User: How does a small helical binder hold a surface where aromatic rings and exposed loop backbone lie beside acidic side chains? It has to cover the greasy parts without stranding polar groups away from water. The target is a YCII-related domain-containing protein from Lactobacillales.

Target sequence: MYLINVSIKEKFSNQSATERLKQHQHWFGKYFDEGKFLMVGPSKTHELSGVILAQVESREELDQILSEDVYFPNGAIYEVNEYVLSRISKDITLFEGK

Starting minibinder: SREELERAIERTKERFRRIVRNFYEEVGEGEPPSPEELETPDDFERALAEMLAIERARAPGSPEEAEAVARQILRAMLGHLRRFLELLAELEAQ

Reply: In the starting model, binder helices 1 and 3 meet the target loop around F72 and P73, and helix 3 also reaches the target helix bearing E60 and D63. All structures and effects here are computed, with no experimental confirmation. Each mutant is compared with the template, the best design so far.

User: Would the binder with N22→D and A70→W be a stronger or a weaker candidate?

Reply: Far weaker, the prediction suggests, with no reliable binding arrangement. N22 in helix 1 hydrogen bonds to the backbone of target V70 and F72, while A70 in helix 3 rests against target F72 and P73. Aspartate cannot donate hydrogen bonds and tryptophan may not fit, so either could be responsible.

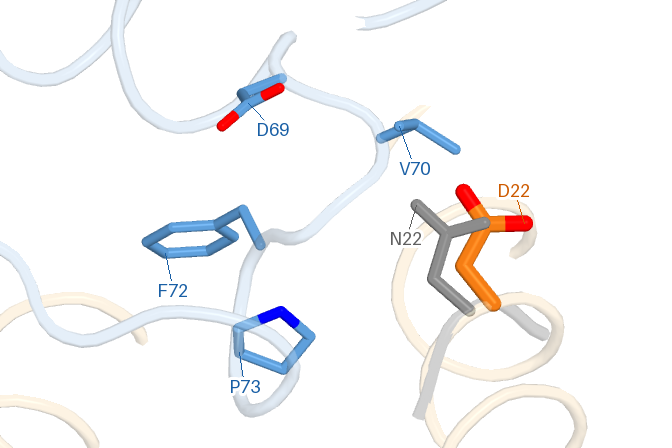
N22→D overlaid on the template's pose near target V70 and F72, with the old side chain gray, the new one orange and target residues blue. Throughout, dashed lines are the polar contacts of just the one model drawn; a bond that most other predictions lack is treated as absent in the text.

User: Would R15→I with H80→Q compromise the hold on the target?

Reply: Yes, the predicted hold weakens and the placement becomes uncertain. In the template, R15 in helix 1 leans on target Q64, and H80 in helix 3 hydrogen bonds to target E60. Losing arginine's positive charge near an acidic helix may matter, but the changes are not separated.

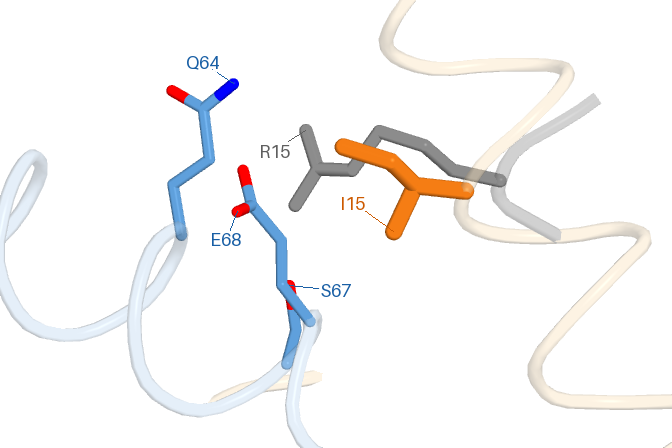
R15→I beside target Q64, S67 and E68.

User: Do R18→Y, E67→D and M77→E improve affinity?

Reply: No, predicted affinity drops sharply, and no dependable pose emerges. Binder R18 and M77 only graze the target around S67, while binder E67 forms a salt bridge with target K9. Aspartate may be too short for that bridge, and the other changes add net negative charge near an acidic surface.

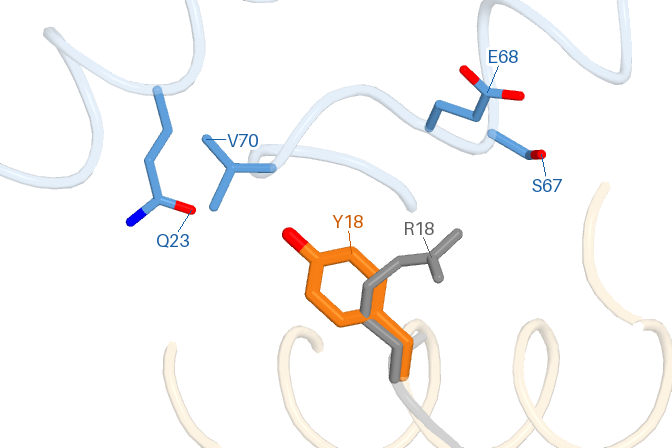
R18→Y overlaid on the template's pose near target S67, E68 and V70.

User: Would I73→K hurt the binder's grip?

Reply: Yes, the modelled grip is far weaker, with no convincing docking. I73 in helix 3 nestles against target D63, L66 and F72. Lysine might seem a partner for D63, but burying its charge beside leucine and phenylalanine probably costs too much.

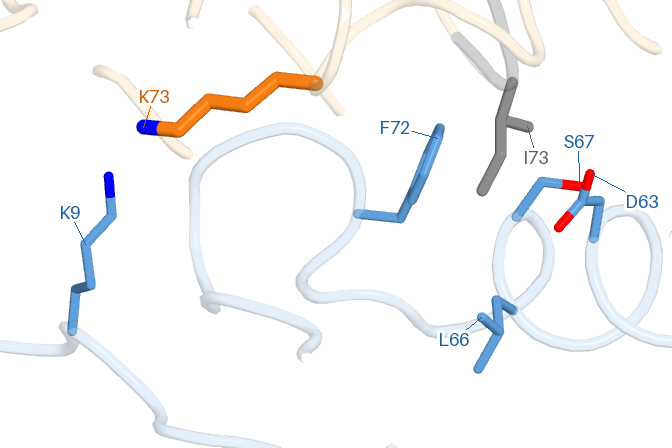
I73→K overlaid on the template's pose near target D63, L66 and F72.

User: Is the mutant with I19→Y and I73→Y a stronger or a weaker candidate?

Reply: Much weaker, by prediction. Both binder isoleucines touch target F72, one from helix 1 and one from helix 3. Two bulky rings may crowd that spot, though the model gives no trustworthy complex to inspect.

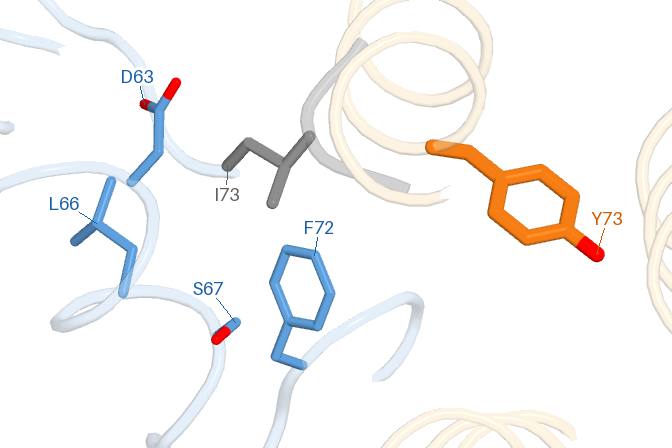
I73→Y overlaid on the template's pose near target D63, L66 and F72.

User: Would N22→Y, E26→F and V69→T loosen the hold?

Reply: Yes, severely in the prediction, which settles on no clear pose. The changes remove N22's amide from the target loop, put a ring where E26 meets target N74 and G75, and make binder V69 polar where it touches target Y78. Their individual costs are unknown.

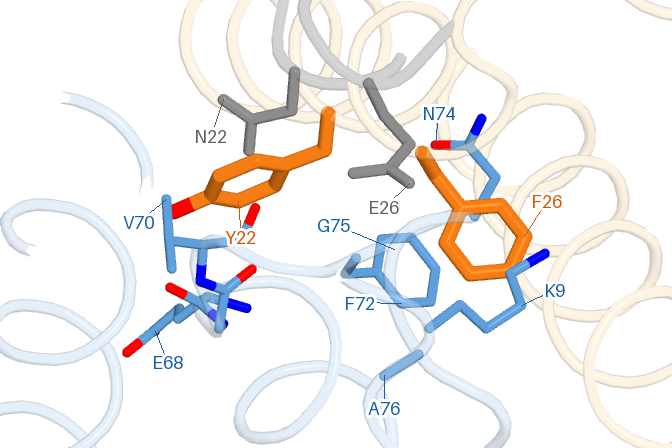
N22→Y and E26→F overlaid on the template's pose near target V70, F72, N74 and G75.

User: Does affinity improve with E55→L, V69→Y and M77→N?

Reply: No, computed affinity falls steeply, leaving the binder's position unresolved. E55 in helix 2 and M77 in helix 3 scarcely reach the target, whereas V69 sits against target Y78. Tyrosine's bulk there is a plausible but unproven cause.

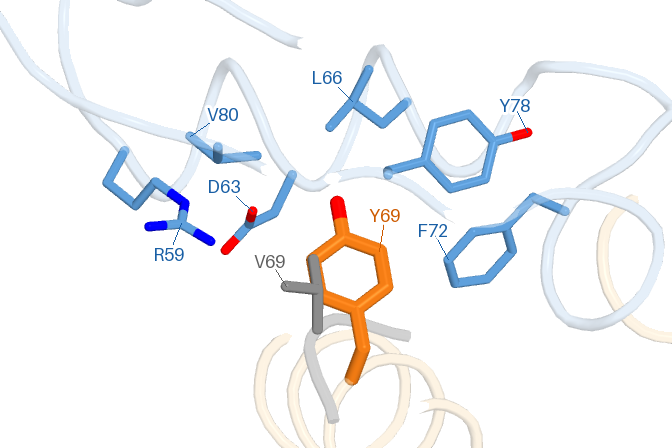
V69→Y near target D63, F72 and Y78.

User: Would E55→Q with H80→R hurt the grip?

Reply: No, predicted binding holds steady. Q55 gains a hydrogen bond to target N74, and R80 replaces histidine's hydrogen bond to target E60 with a salt bridge. Binder E26 loses its contact with N74, however, so gains and losses may cancel. The template stays.

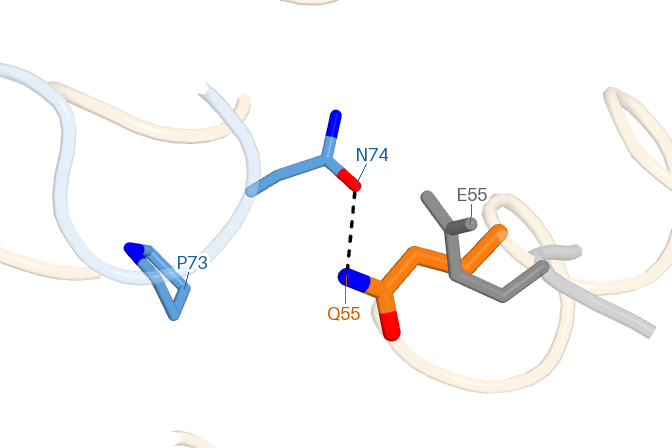
E55→Q beside target P73 and N74.

User: Do I73→E and L74→Y make a stronger or a weaker candidate?

Reply: Far weaker, it seems, as no credible complex is predicted. Both helix 3 residues cover target F72, and L74 also touches target P73. Glutamate would bring charge to this greasy patch and repel target D63, while tyrosine adds bulk.

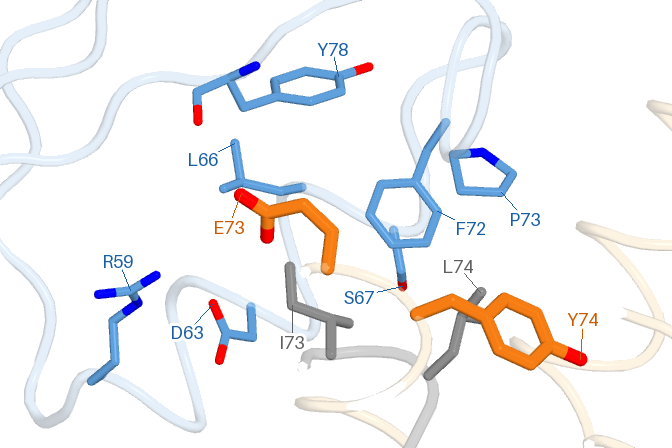
I73→E and L74→Y near target D63, L66, F72 and P73.

User: Would I19→Y alone compromise the hold?

Reply: Yes, the predicted hold is far poorer and the pose unreliable. The space against target F72 and P73 probably cannot take a large ring at binder position 19. This change could therefore explain the earlier double tyrosine result by itself.

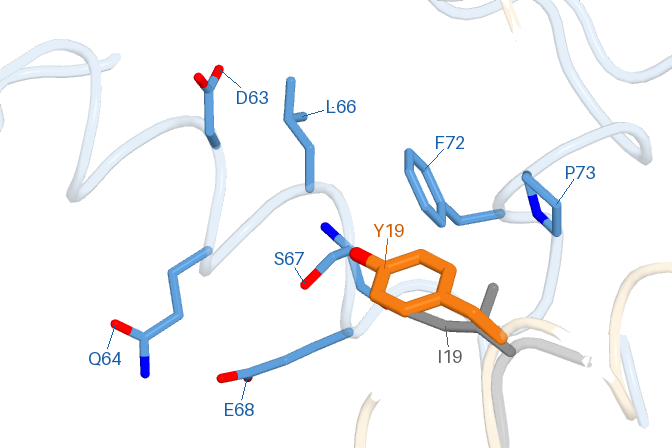
I19→Y overlaid on the template's pose near target L66, F72 and P73.

User: Do I19→V and E26→Q improve affinity?

Reply: Yes, predicted affinity improves. V19 keeps the contacts with target F72 and P73. E26 sits near the like-charged target E10, whereas neutral Q26 avoids that repulsion and hydrogen bonds to the backbone of target V70, Y71, F72, N74 and G75. Binder V27 also gains contact with N74. The amide looks like the main contributor, although it is not tested alone. This mutant becomes the template.

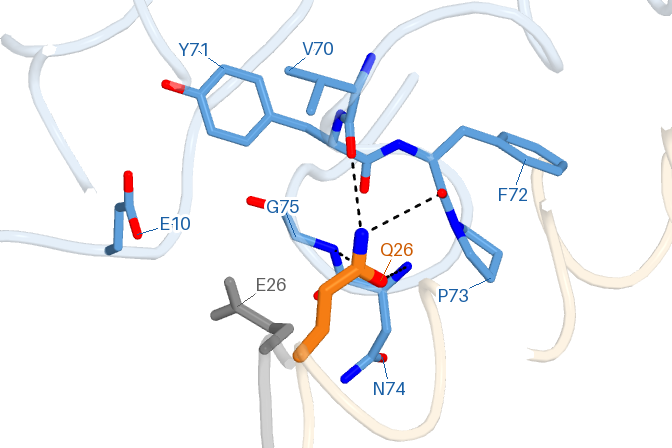
E26→Q beside target E10 and the loop from V70 to G75.

User: Would A70→M hurt the grip?

Reply: Yes, modelled binding weakens. Methionine touches target P73 but loses alanine's contact with F72. Binder I73 also leaves target L66 and binder L74 leaves F72, despite a new hydrogen bond from binder Q72 to target D63. A larger side chain seems to wedge helix 3 away, which would also fit the tryptophan mutant.

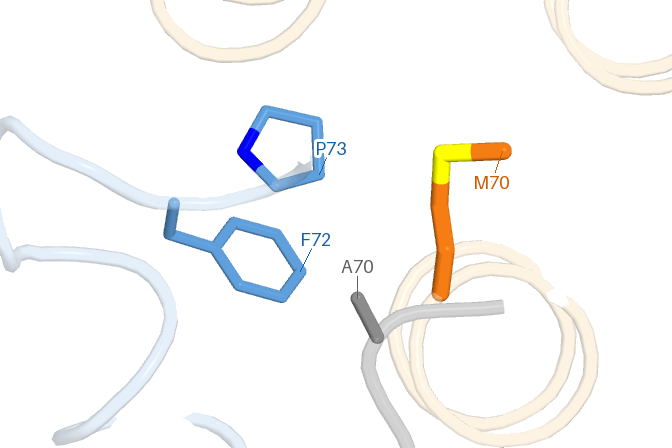
A70→M beside target F72 and P73.

User: Is the mutant with F23→P, E55→M and Q72→L stronger or weaker?

Reply: Much weaker in the prediction, with no well-defined placement. Binder E55 and Q72 are marginal contacts here, but F23 lies against target P73 and N74. Proline removes that ring and probably disrupts helix 1, making it the likeliest cause.

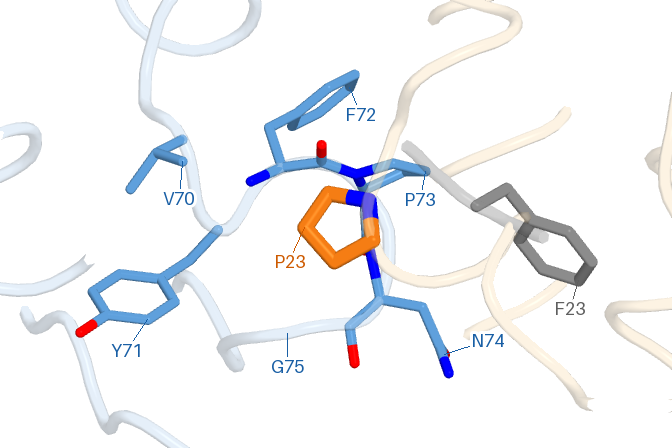
F23→P overlaid on the template's pose near target F72, P73 and N74.

User: Would I73→L compromise the hold?

Reply: No, the predicted hold tightens greatly, and the binder shifts. Leucine rests on target P73 in place of D63, L66 and F72. Binder R18 gains a hydrogen bond to the backbone of target E68, E55 gains one to target N74, and A68 meets target I77. Binder F23, Q26 and L74 lose contact with target N74, G75 and F72, respectively. Leucine stays nonpolar but branches farther from the backbone, which may allow better seating. This is the new template.

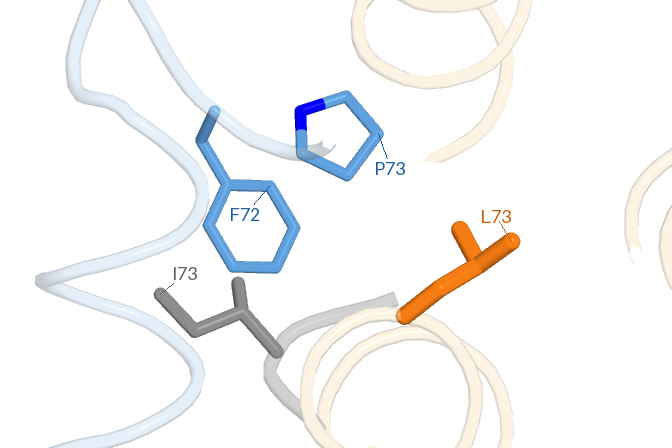
I73→L near target F72 and P73, with the old binder overlaid on the new pose.

User: Does affinity improve with E55→I, A57→E and H80→Y?

Reply: Yes, computed affinity rises, and all three changes enter the template. Y80 touches target Q64 and hydrogen bonds to target S67, as histidine does in the shifted pose. In helix 2, I55 gives up the bond to target N74 and E57 makes no lasting contact. Binder N22 also loses its bond to target F72. These contacts do not explain the gain.

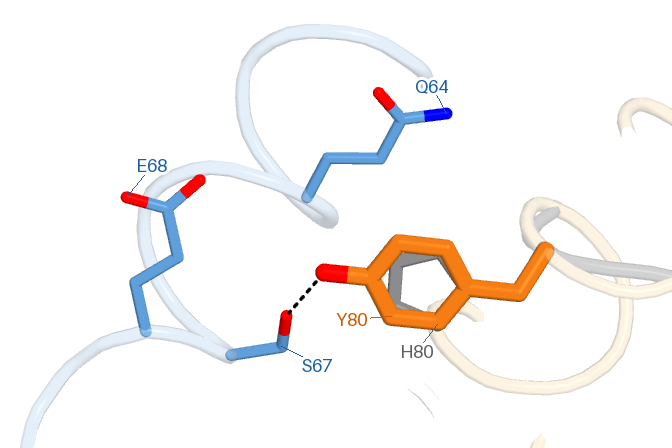
H80→Y beside target Q64, S67 and E68.

User: Would F44→M, Q72→N and E86→R hurt the grip?

Reply: Yes, predicted binding is far weaker, and the pose moves. Binder positions 44 and 86 stay off the target. Q72, in the template, lies against target F72 and Y78 and hydrogen bonds to the backbone of target P73, A76 and Y78. N72 keeps none of this, and binder A68 and L73 lose contacts too. Asparagine is probably too short, though the other changes could affect the fold.

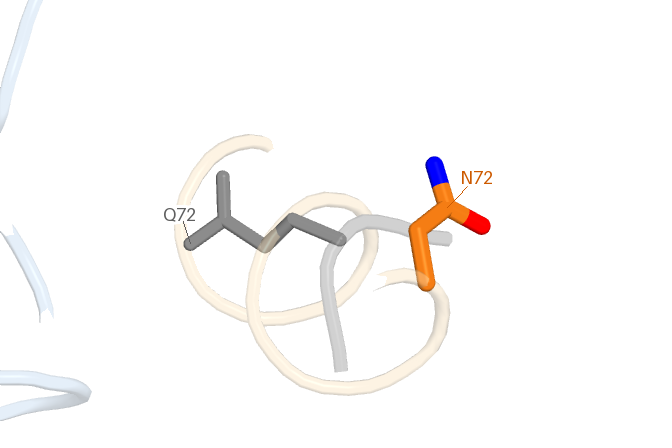
Q72→N with the old binder overlaid on the new pose and no target residue close enough to draw.

User: Does V27→I make a stronger or a weaker candidate?

Reply: Neither; it is predicted to be equivalent, so the template stays. Isoleucine rests on target N74, which valine only brushes, but extra hydrocarbon against a polar residue apparently adds little.

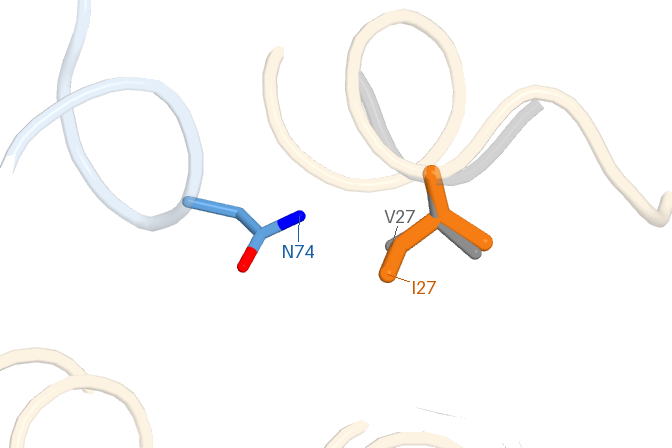
V27→I beside target N74.

User: Would L74→E loosen the hold?

Reply: Unlikely; the modelled hold is about the same, and the template keeps leucine. In the shifted pose neither side chain makes steady contact with the target, which probably explains why charge is tolerated.

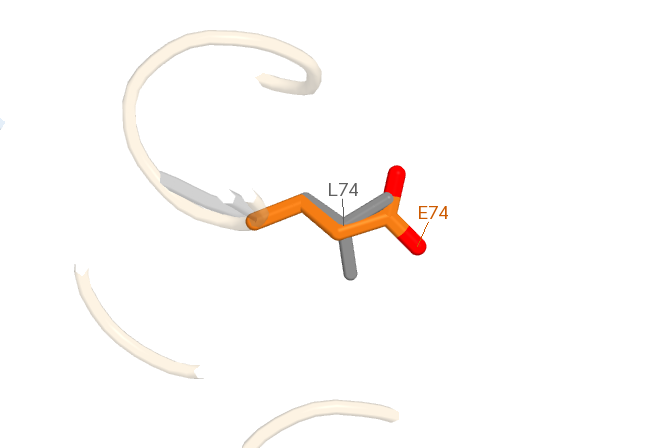
L74→E with no target residue close enough to draw.

User: Does A68→L improve affinity?

Reply: No, predicted affinity is steady, and the change is not kept. Both side chains touch target I77 from helix 3, so there seems to be room for leucine but no reward.

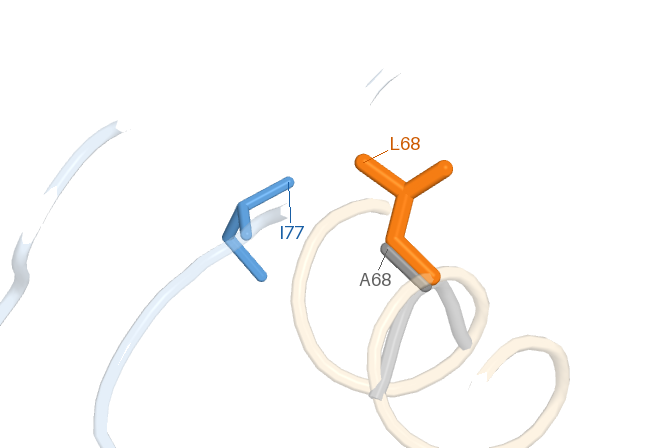
A68→L beside target I77.

User: Which design comes out best, and what does this target want?

Reply: The best carries I19→V, E26→Q, E55→I, A57→E, I73→L and H80→Y. It is predicted to bind far better than the start, with a confidently modelled interface.

Final sequence: SREELERAIERTKERFRRVVRNFYEQVGEGEPPSPEELETPDDFERALAEMLAIIRERAPGSPEEAEAVARQLLRAMLGYLRRFLELLAELEAQ

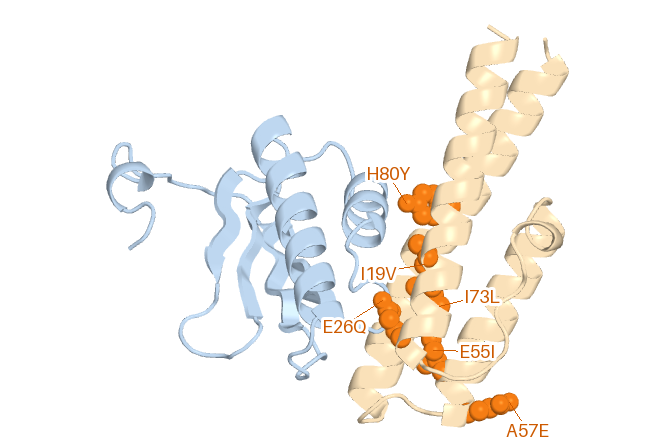
The final complex, with the target pale blue, the binder pale orange and side chains that differ from the start as orange spheres.

The predictions favor a close nonpolar fit over target F72 and P73, supplied by binder V19, F23, L73 and A76. Leucine at 73 gives the clearest single gain. They also favor glutamines at binder positions 26 and 72, whose neutral amides reach the target backbone in and just beyond that loop.

Around this core, binder R18 bonds to the backbone of target E68 and Y80 to target S67. Salt bridges join binder E65 to target K9 and binder R82 to target E60, though neither is tested directly. Binder positions 27, 68 and 74 tolerate the changes tried in the shifted pose.

The predictions argue against a large ring at binder position 19, extra bulk at 70 and charge at 73, all judged before the shift. Less certainly, they disfavor an acid at 26, proline at 23 and a shorter side chain at 72.